# Mutational analysis of a minibinder against YhjQ

The target is cellulose synthase operon protein YhjQ from Vibrionales.

Target sequence: MKRLVFVSLRGGCGSTTITANLAQALVKINKQVLAIDASPENLLGLHLGLLNGEHDGWAARMLQNLSLFESGYQSPQGAVFLPFGQLSSKQQHQFEQNRAQFLNSLAETTLNASEEQGEQWQLFHSQLSDLNNLLANGAIDAIDAVFLTITADALSYSALQSWIQNHSLFHDLVAMGKLRILISHYQPETEVGRDFMLVLKKEYGRILVPVLIHRDTALLDCVANLTTVQHFSPISQAAKDFQSLAFWCVSTFSSKQSQG

Starting binder sequence: SLSEKMEEVVEKAADLLKSAYENGEEISEELKEKFEELYEEYDELYFADEEDPYSEEMYILFLSQAAVKYAAEEDVDLEALWRYILDILER

Folding the sequences together gives this model.
Amino acid sequence: MKRLVFVSLRGGCGSTTITANLAQALVKINKQVLAIDASPENLLGLHLGLLNGEHDGWAARMLQNLSLFESGYQSPQGAVFLPFGQLSSKQQHQFEQNRAQFLNSLAETTLNASEEQGEQWQLFHSQLSDLNNLLANGAIDAIDAVFLTITADALSYSALQSWIQNHSLFHDLVAMGKLRILISHYQPETEVGRDFMLVLKKEYGRILVPVLIHRDTALLDCVANLTTVQHFSPISQAAKDFQSLAFWCVSTFSSKQSQG
Amino acid sequence: SLSEKMEEVVEKAADLLKSAYENGEEISEELKEKFEELYEEYDELYFADEEDPYSEEMYILFLSQAAVKYAAEEDVDLEALWRYILDILER
């Protein structure tokens, strides 16, 4: 079983988009996938064919001591996902009071359920600020990688330096060999974008994912149609990037024993 | 341009992969050497002004780009194609 966590360094870095499109690319190469939306924004489902609105999800069910997996959905292209779900104002307050416990319980419950499935890929979308909660109480030992998504620009570079300096979790994940940096919105036509890629390669080359996710309007168009880019625009640059990322993930994680 | 030269090497690898896969070629040491020679050409272009050594992750990326390029122009079973490439990687 492989368990990957996707977070964005900054708003707009695209971890939701990446989680959904990688999930579908893995299904396309016949992997069993469960995508899990740990974010209260509840946006992962839009990429996978579920309209935003009143629908069940794991958070409301956990608040009610009900089974989380009865809120599972399947995209038209076969990706299985567990949405955060819509919370009422009262439920939202209850979640916030117990946020750390609920996120950690999500990580534990999904681990225990996977024991019946064998070769499942679990892809978590999480907010960066929730990462400690998700990985608490030994849950970090049961994940294979955290993918920190960033853009190759001055603001993302500065934010990355600040996050590294202020958060011990970065150093812990690097020391365990579990942190990978994934570049999104790549614009090879700009000198500034290429220059910041060189800076990032020099400083973080050991943990950079070599697959770059290009800036592509096909990613905006596909989510507007409630689907992933490989279905919507299979010959687009973004579709090629996610297929390459899926191939790379299968080769990288299946050929090496995860620590944990 | 350098980007165009790298794309030409990826296209050579896609053509080699297409030929080998469609003809049912057994994965020989000669075939592995051909892919490694193309990767060495790609690696020299990619790292021309850096001291970064050849890495297995970059070779996997190179082969994935070749597979994606081949599959974009042909109706291939992506899982079966990647299993063939995993055998080239000895995985």

All structures and binding outcomes here are computed predictions, and none has been tested experimentally.

## Contacts along binder helices 3 and 4

Design 1 introduces L61I and L78D into the starting binder, the initial working design. Leu61 in helix 3 rests on target Pro210 and Val211, and Leu78 in helix 4 on target Lys28, Ile29 and Phe247. Swapped into the working design, the pair is predicted to impair binding severely. No reliable complex emerges. Burying a carboxylate at position 78 is a plausible cause, although the branched isoleucine may contribute.

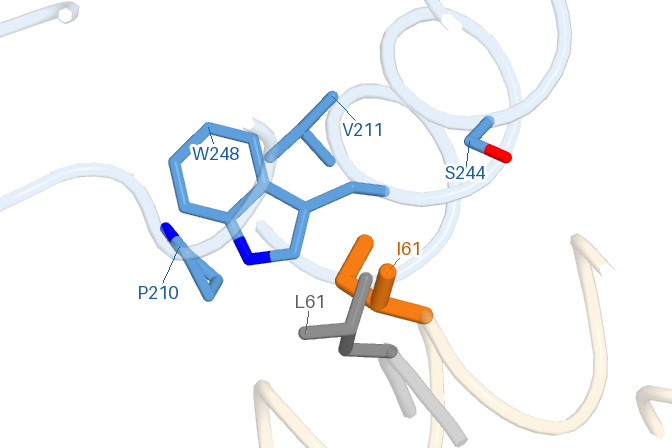
L61I is shown with target Pro210, Val211, Ser244 and Trp248, with the old side chain gray, the new one orange and target residues blue. Only one of the repeated predictions is pictured each time, with dashes for its possible hydrogen bonds; the discussion ignores those that don't recur across predictions.

Design 2 combines E57N and E79L. Glu57 in helix 3 forms a salt bridge with target Arg180 and lies against Trp248, while the binder's Glu79 in helix 4 touches target Ile29 and hydrogen-bonds to Asn30. The mutations appear highly detrimental to predicted binding. The binder cannot be placed with confidence. Asparagine lacks the charge for the salt bridge and leucine's side chain cannot hydrogen-bond, so either loss could matter.

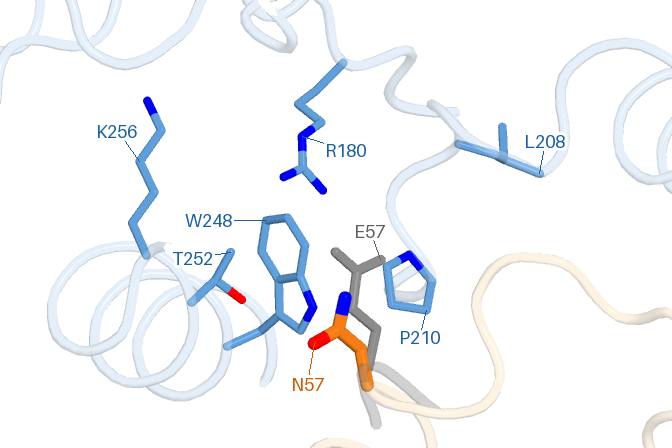
E57N is shown with target Arg180, Pro210, Trp248 and Thr252.

Design 3 makes E56Y in helix 3 and L89S in helix 4, where neither original residue keeps a stable target contact. If these mutations go ahead, the working design is expected to remain the better binder. The variant's placement is uncertain, and the contacts do not explain the decline.

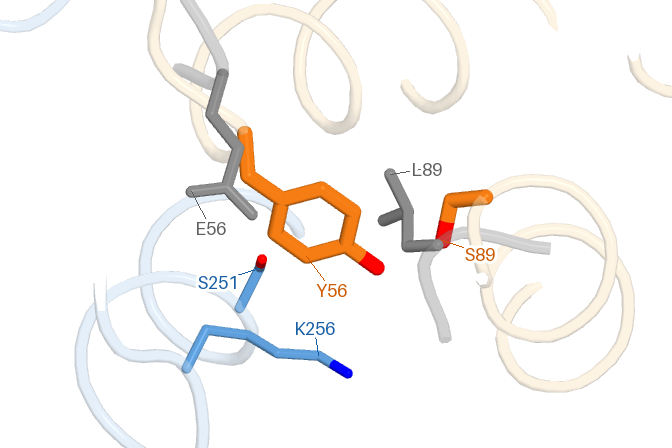
E56Y and L89S are shown with target Ser251 and Lys256.

Design 4 pairs E79W with R91S, replacing the glutamate beside target Ile29 and Asn30 and the terminal arginine that hydrogen-bonds to the backbone of target Ser251. Introduced together, they greatly weaken modelled binding. No dependable pose is found. The loss of polar contacts or the bulk of tryptophan could be responsible.

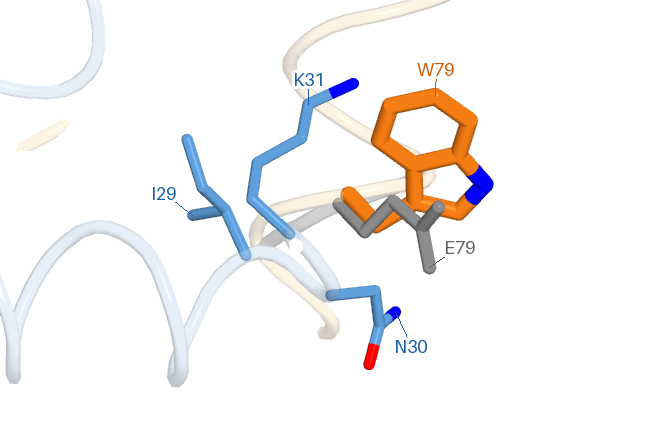
E79W is shown with target Ile29, Asn30 and Lys31.

## The surface around target Pro210 and Phe247

Design 5 places E57D and M58D in helix 3. Glu57 engages target Arg180 and Trp248, whereas the binder's Met58 only grazes target Pro210. The pair appears detrimental to predicted binding. Asp57 keeps the salt bridge and reaches target Pro210, and Asp58 brushes target Lys201 and Pro210. Binder Trp82 gains contact with target Val250, but binder Tyr46 stops packing against target Lys201. A new charge beside the nonpolar proline may be costly to strip of water.

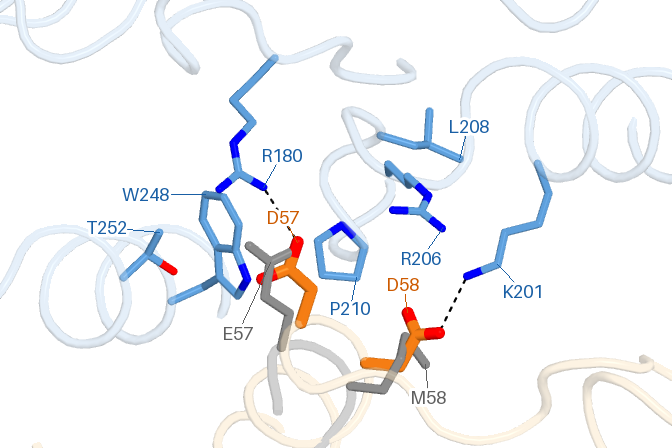
E57D and M58D are shown with target Arg180, Lys201, Pro210 and Trp248.

Design 6 makes M58L and L61A, changing the methionine that grazes target Pro210 and the leucine that covers target Pro210 and Val211. If both go ahead, the working design is predicted to be outperformed by a wide margin, and this variant replaces it. Leu58 remains peripheral, and Ala61 retains only the proline contact. Elsewhere, binder Tyr46 gains a backbone hydrogen bond with target Lys201, and binder Glu57 gains one with target Trp248 while reaching Thr252. The small alanine may let helix 3 settle closer, although its effect is not separated from that of M58L.

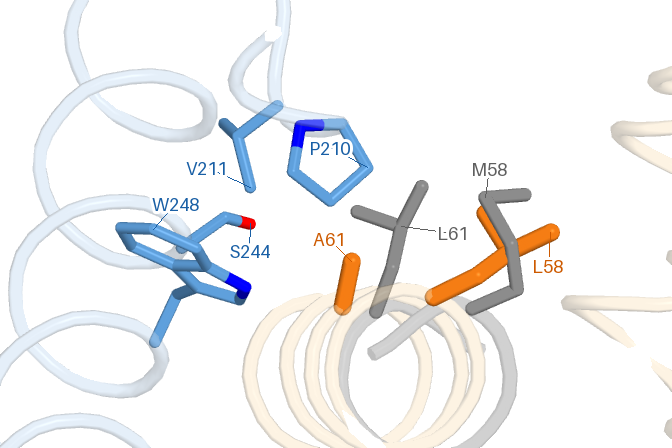
L61A and M58L are shown with target Pro210, Val211, Ser244 and Trp248.

Design 7 introduces W82A and E90G. Trp82 in helix 4 lies against target Phe247 and hydrogen-bonds to Ser251, and Glu90 in the binder's tail skims target Gln259. Swapped into the working design, the mutations boost predicted binding, and both are carried forward. Ala82 still touches target Phe247, and Gly90 lightly meets target Gln257. Binder Ser64 now rests on target Trp248, and binder Arg91 adds a hydrogen bond to the backbone of target Thr252. Less bulk and a more flexible tail may together allow a closer fit.

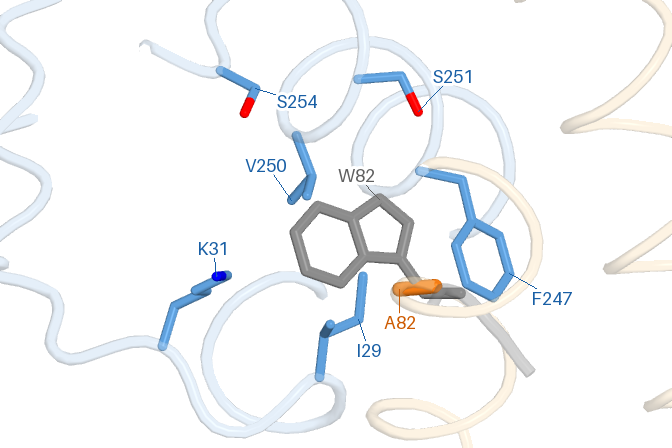
W82A is shown with target Ile29, Phe247, Val250 and Ser251.

## Binder helix 2 and the middle of helix 3

Design 8 combines Y46S, S64Y, L89T and R91Q. Tyr46 in helix 2 lies along target Lys201, and Ser64 in helix 3 sits among target Ser244, Phe247 and Trp248. Binder Leu89 grazes target Ser251, and binder Arg91 bonds to the target backbone at Ser251 and Thr252. The set appears strongly detrimental to computed binding. The binder shifts, and its positions 46, 89 and 91 lose stable contact, while Tyr64 meets target Phe247, Trp248 and Ser251. Binder Glu57 leaves target Trp248 and Thr252, and binder Lys69 approaches the like charge of target Lys240. Tyrosine may wedge the helices apart, but the other mutations could share the blame.

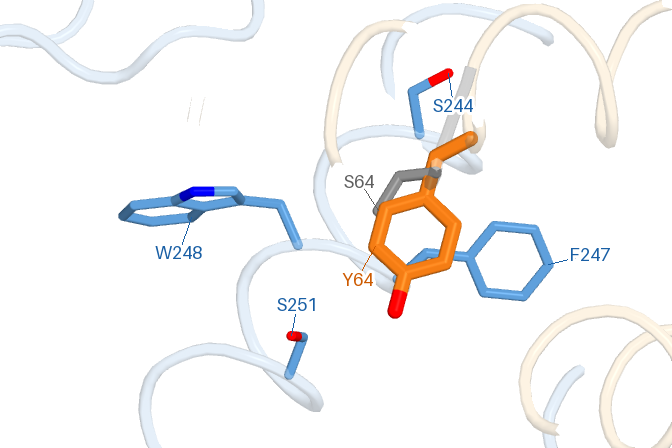
S64Y is shown with target Ser244, Phe247, Trp248 and Ser251.

Design 9 makes F47Y and Q65Y. Phe47 in helix 2 has no persistent target contact, and Gln65 in helix 3 only brushes target Pro210 and Ser244. If these go ahead, the working design is expected to be much the better binder. The variant adopts a different pose, with Tyr47 against target Gly205 and Arg206 and hydrogen-bonded to the Leu208 backbone, while binder Tyr65 makes no lasting contact. The new contacts presumably fail to compensate for the arrangement they replace.

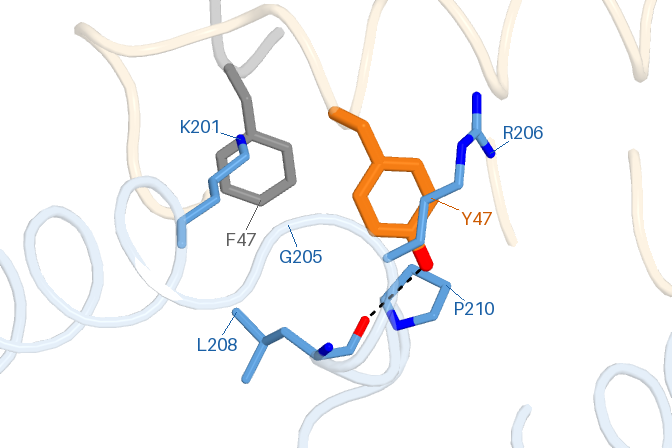
F47Y is shown with target Gly205, Arg206 and Leu208, with the old binder laid onto the new pose.

Design 10 pairs A48E with V68T. Ala48 occupies a binder loop without stable target contact, and Val68 in helix 3 touches target Lys240, Gln243, Ser244 and Phe247. Placed in the working design, the pair leaves predicted binding essentially unaltered and is not retained. Glu48 grazes target Leu198, and the new Thr68 hydrogen-bonds to the side chain and backbone of target Ser244. However, binder positions 68 and 78 lose contact with target Phe247, so the polar gain may be offset by lost packing.

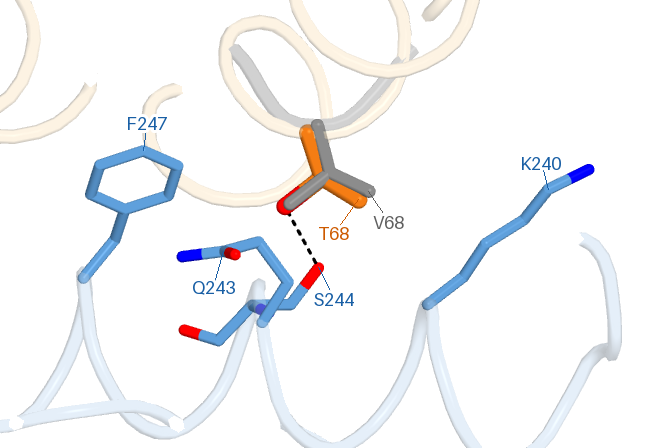
V68T is shown with target Lys240, Gln243, Ser244 and Phe247.

Design 11 combines Y46W, E51D, D52A and V68T. Binder Tyr46 contacts target Lys201, binder Val68 sits as before, and the loop residues Glu51 and Asp52 have no steady partner on the target. The set appears beneficial to predicted binding, and all four mutations enter the working design. Trp46 keeps the backbone hydrogen bond and packing with target Lys201 and extends onto Pro210 and Leu212. Binder Thr68 repeats the exchange seen in design 10, and the loop residues stay uninvolved. The broader nonpolar surface of tryptophan is the likeliest contributor, though it is not tested alone.

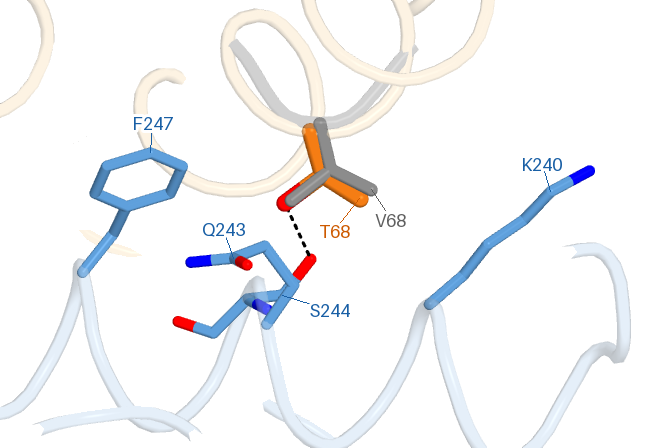
V68T is shown among target Lys240, Gln243, Ser244 and Phe247.

Design 12 alters helix 3 with E57M, A61V, A67M and T68W. Glu57 engages target Arg180, Trp248 and Thr252, and the two alanines touch target Pro210 and Phe247, respectively. Binder Thr68 bonds to target Ser244 and rests on Lys240 and Gln243. If all four go ahead, the working design is predicted to remain far superior. No credible complex is obtained. Enlarging three side chains on the contact face probably crowds it, and methionine cannot preserve the salt bridge.

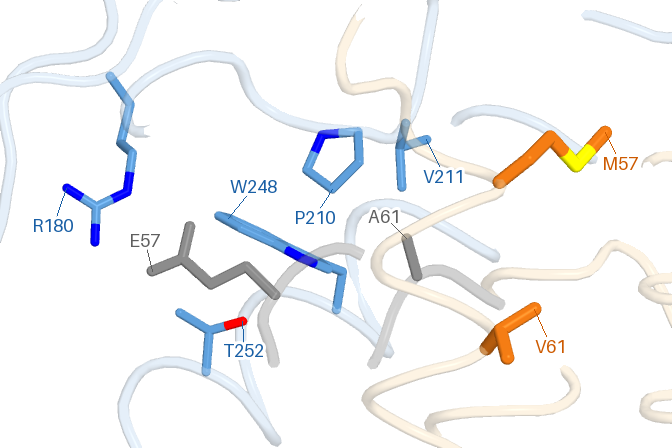
E57M and A61V are shown with target Arg180, Pro210, Val211 and Trp248, with the variant laid onto the earlier design's pose.

## The binder's tail and the adjoining helical contacts

Design 13 makes S64W and R91Q. Ser64 nestles among target Ser244, Phe247 and Trp248, while binder Arg91 now runs along the target from Ser251 to Gln257, hydrogen-bonding to its backbone. Swapped into the working design, the pair impairs modelled binding. Trp64 touches target Phe247, and both new residues hydrogen-bond to target Ser251, the glutamine's only remaining partner. Binder Ala67, Thr68 and Leu78 lose contacts with target Phe247, the Ser244 backbone and Ile29, respectively. As in design 8, a large ring at position 64 may hold its neighbours away from the target.

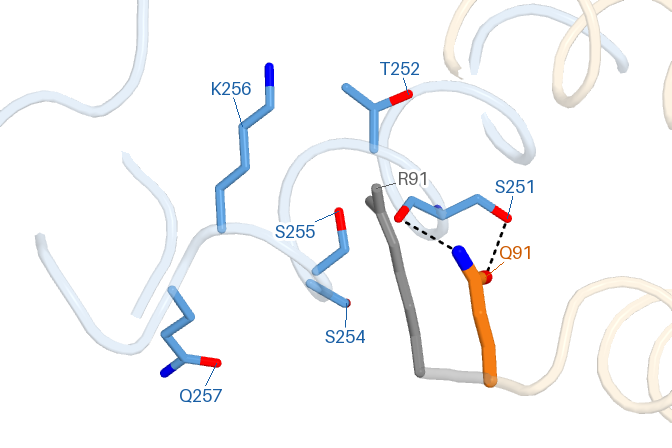
R91Q is shown with target Ser251, Thr252, Ser254, Ser255, Lys256 and Gln257.

Design 14 introduces Q65H and E79T, replacing the glutamine that brushes target Pro210 and Ser244 and the glutamate bonded to target Asn30. The pair appears inconsequential for predicted binding and is not kept. His65 lies against target Val211 and hydrogen-bonds to Ser244, and binder Leu78 reaches target Gln243. Thr79 still touches target Asn30 but lacks the hydrogen bond. These differences may cancel, or each may matter little.

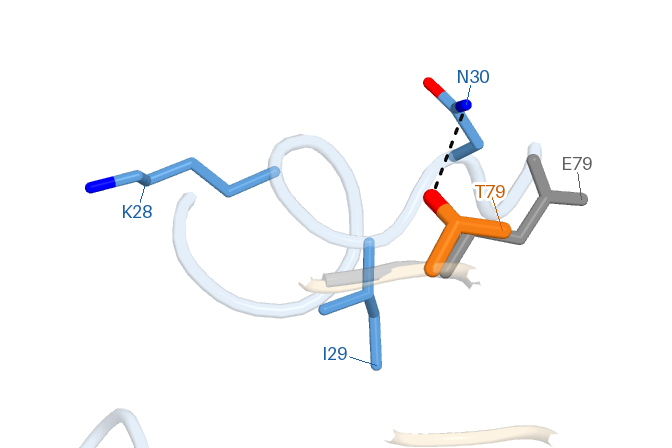
E79T is shown with target Lys28, Ile29 and Asn30.

Design 15 restores two starting residues through W46Y and A82W. Trp46 spans target Lys201, Pro210 and Leu212, and binder Ala82 touches target Phe247. If the reversions go ahead, the working design is expected to stay the better binder. Tyr46 retains only target Lys201. Binder Trp82 reaches target Val250 and bonds to Ser251, but binder Leu81 and Ile85 leave target Phe247, and binder Arg91 loses its bond to target Thr252. This fits the readings of designs 7 and 11, without separating the two positions.

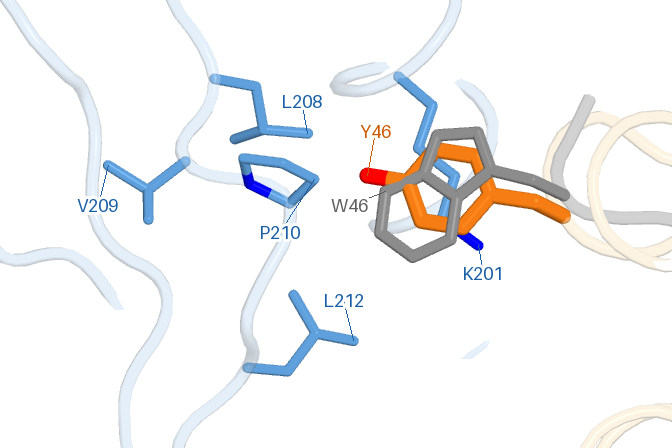
W46Y is shown with target Lys201, Pro210 and Leu212.

Design 16 pairs E79D with R91Q, changing the glutamate bonded to target Asn30 and the arginine that follows target Ser251 to Gln257. Placed in the working design, they do not appreciably alter predicted binding and are not adopted. Asp79 touches target Asn30 without the hydrogen bond, and binder Gln91 only skims target Ser251 and Ser255. The arginine's extensive contacts thus seem to contribute little, perhaps because they involve a mobile, exposed tail. This points to S64W as the likelier liability in design 13.

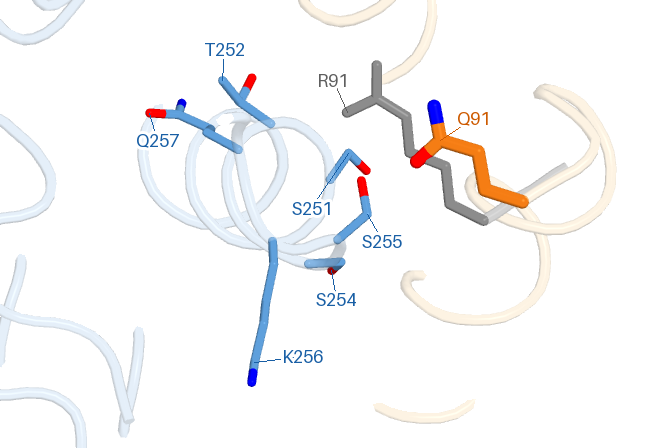
R91Q is shown beside the target segment from Ser251 to Gln257.

## The whole interface

Design 11 is the best overall, with a confidently modelled interface and far better predicted binding than the start. It carries Y46W, E51D, D52A, M58L, L61A, V68T, W82A and E90G.

Final binder sequence: SLSEKMEEVVEKAADLLKSAYENGEEISEELKEKFEELYEEYDELWFADEDAPYSEELYIAFLSQAATKYAAEEDVDLEALARYILDILGR

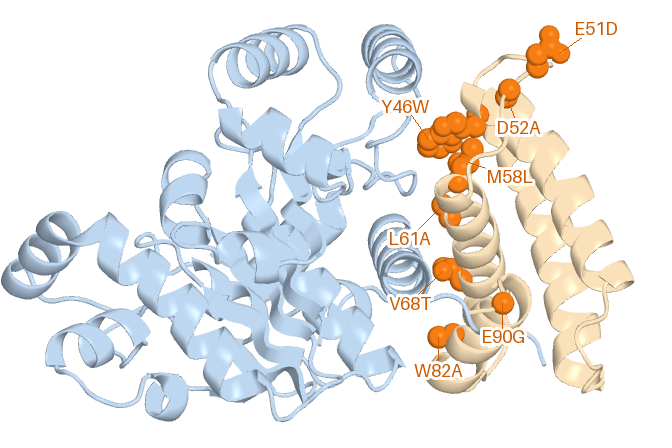
The final complex is shown with the target pale blue, the binder pale orange and side chains that differ from the start as orange spheres.

The predictions favor small side chains where the binder's helices lie against the target: Ala61 on target Pro210, Ser64 among target Ser244, Phe247 and Trp248, and binder Ala67 and Ala82 on target Phe247. Around this core, they favor a large aromatic at position 46 reaching target Lys201, Pro210 and Leu212, glutamate at 57 facing target Arg180, and leucines at 58 and 78. Because the mutations always come in groups, these assignments remain inferences.

Valine or threonine seems acceptable at binder position 68, as do the polar replacements histidine at 65, threonine or aspartate at 79, and glutamine at 91. The predictions disfavor designs with aromatic rings at 64, added bulk across 61, 67 and 68, aspartate at 58 or 78, or large nonpolar residues at 79. Overall, they favor a close fit of the helices over extra contacts that disturb it.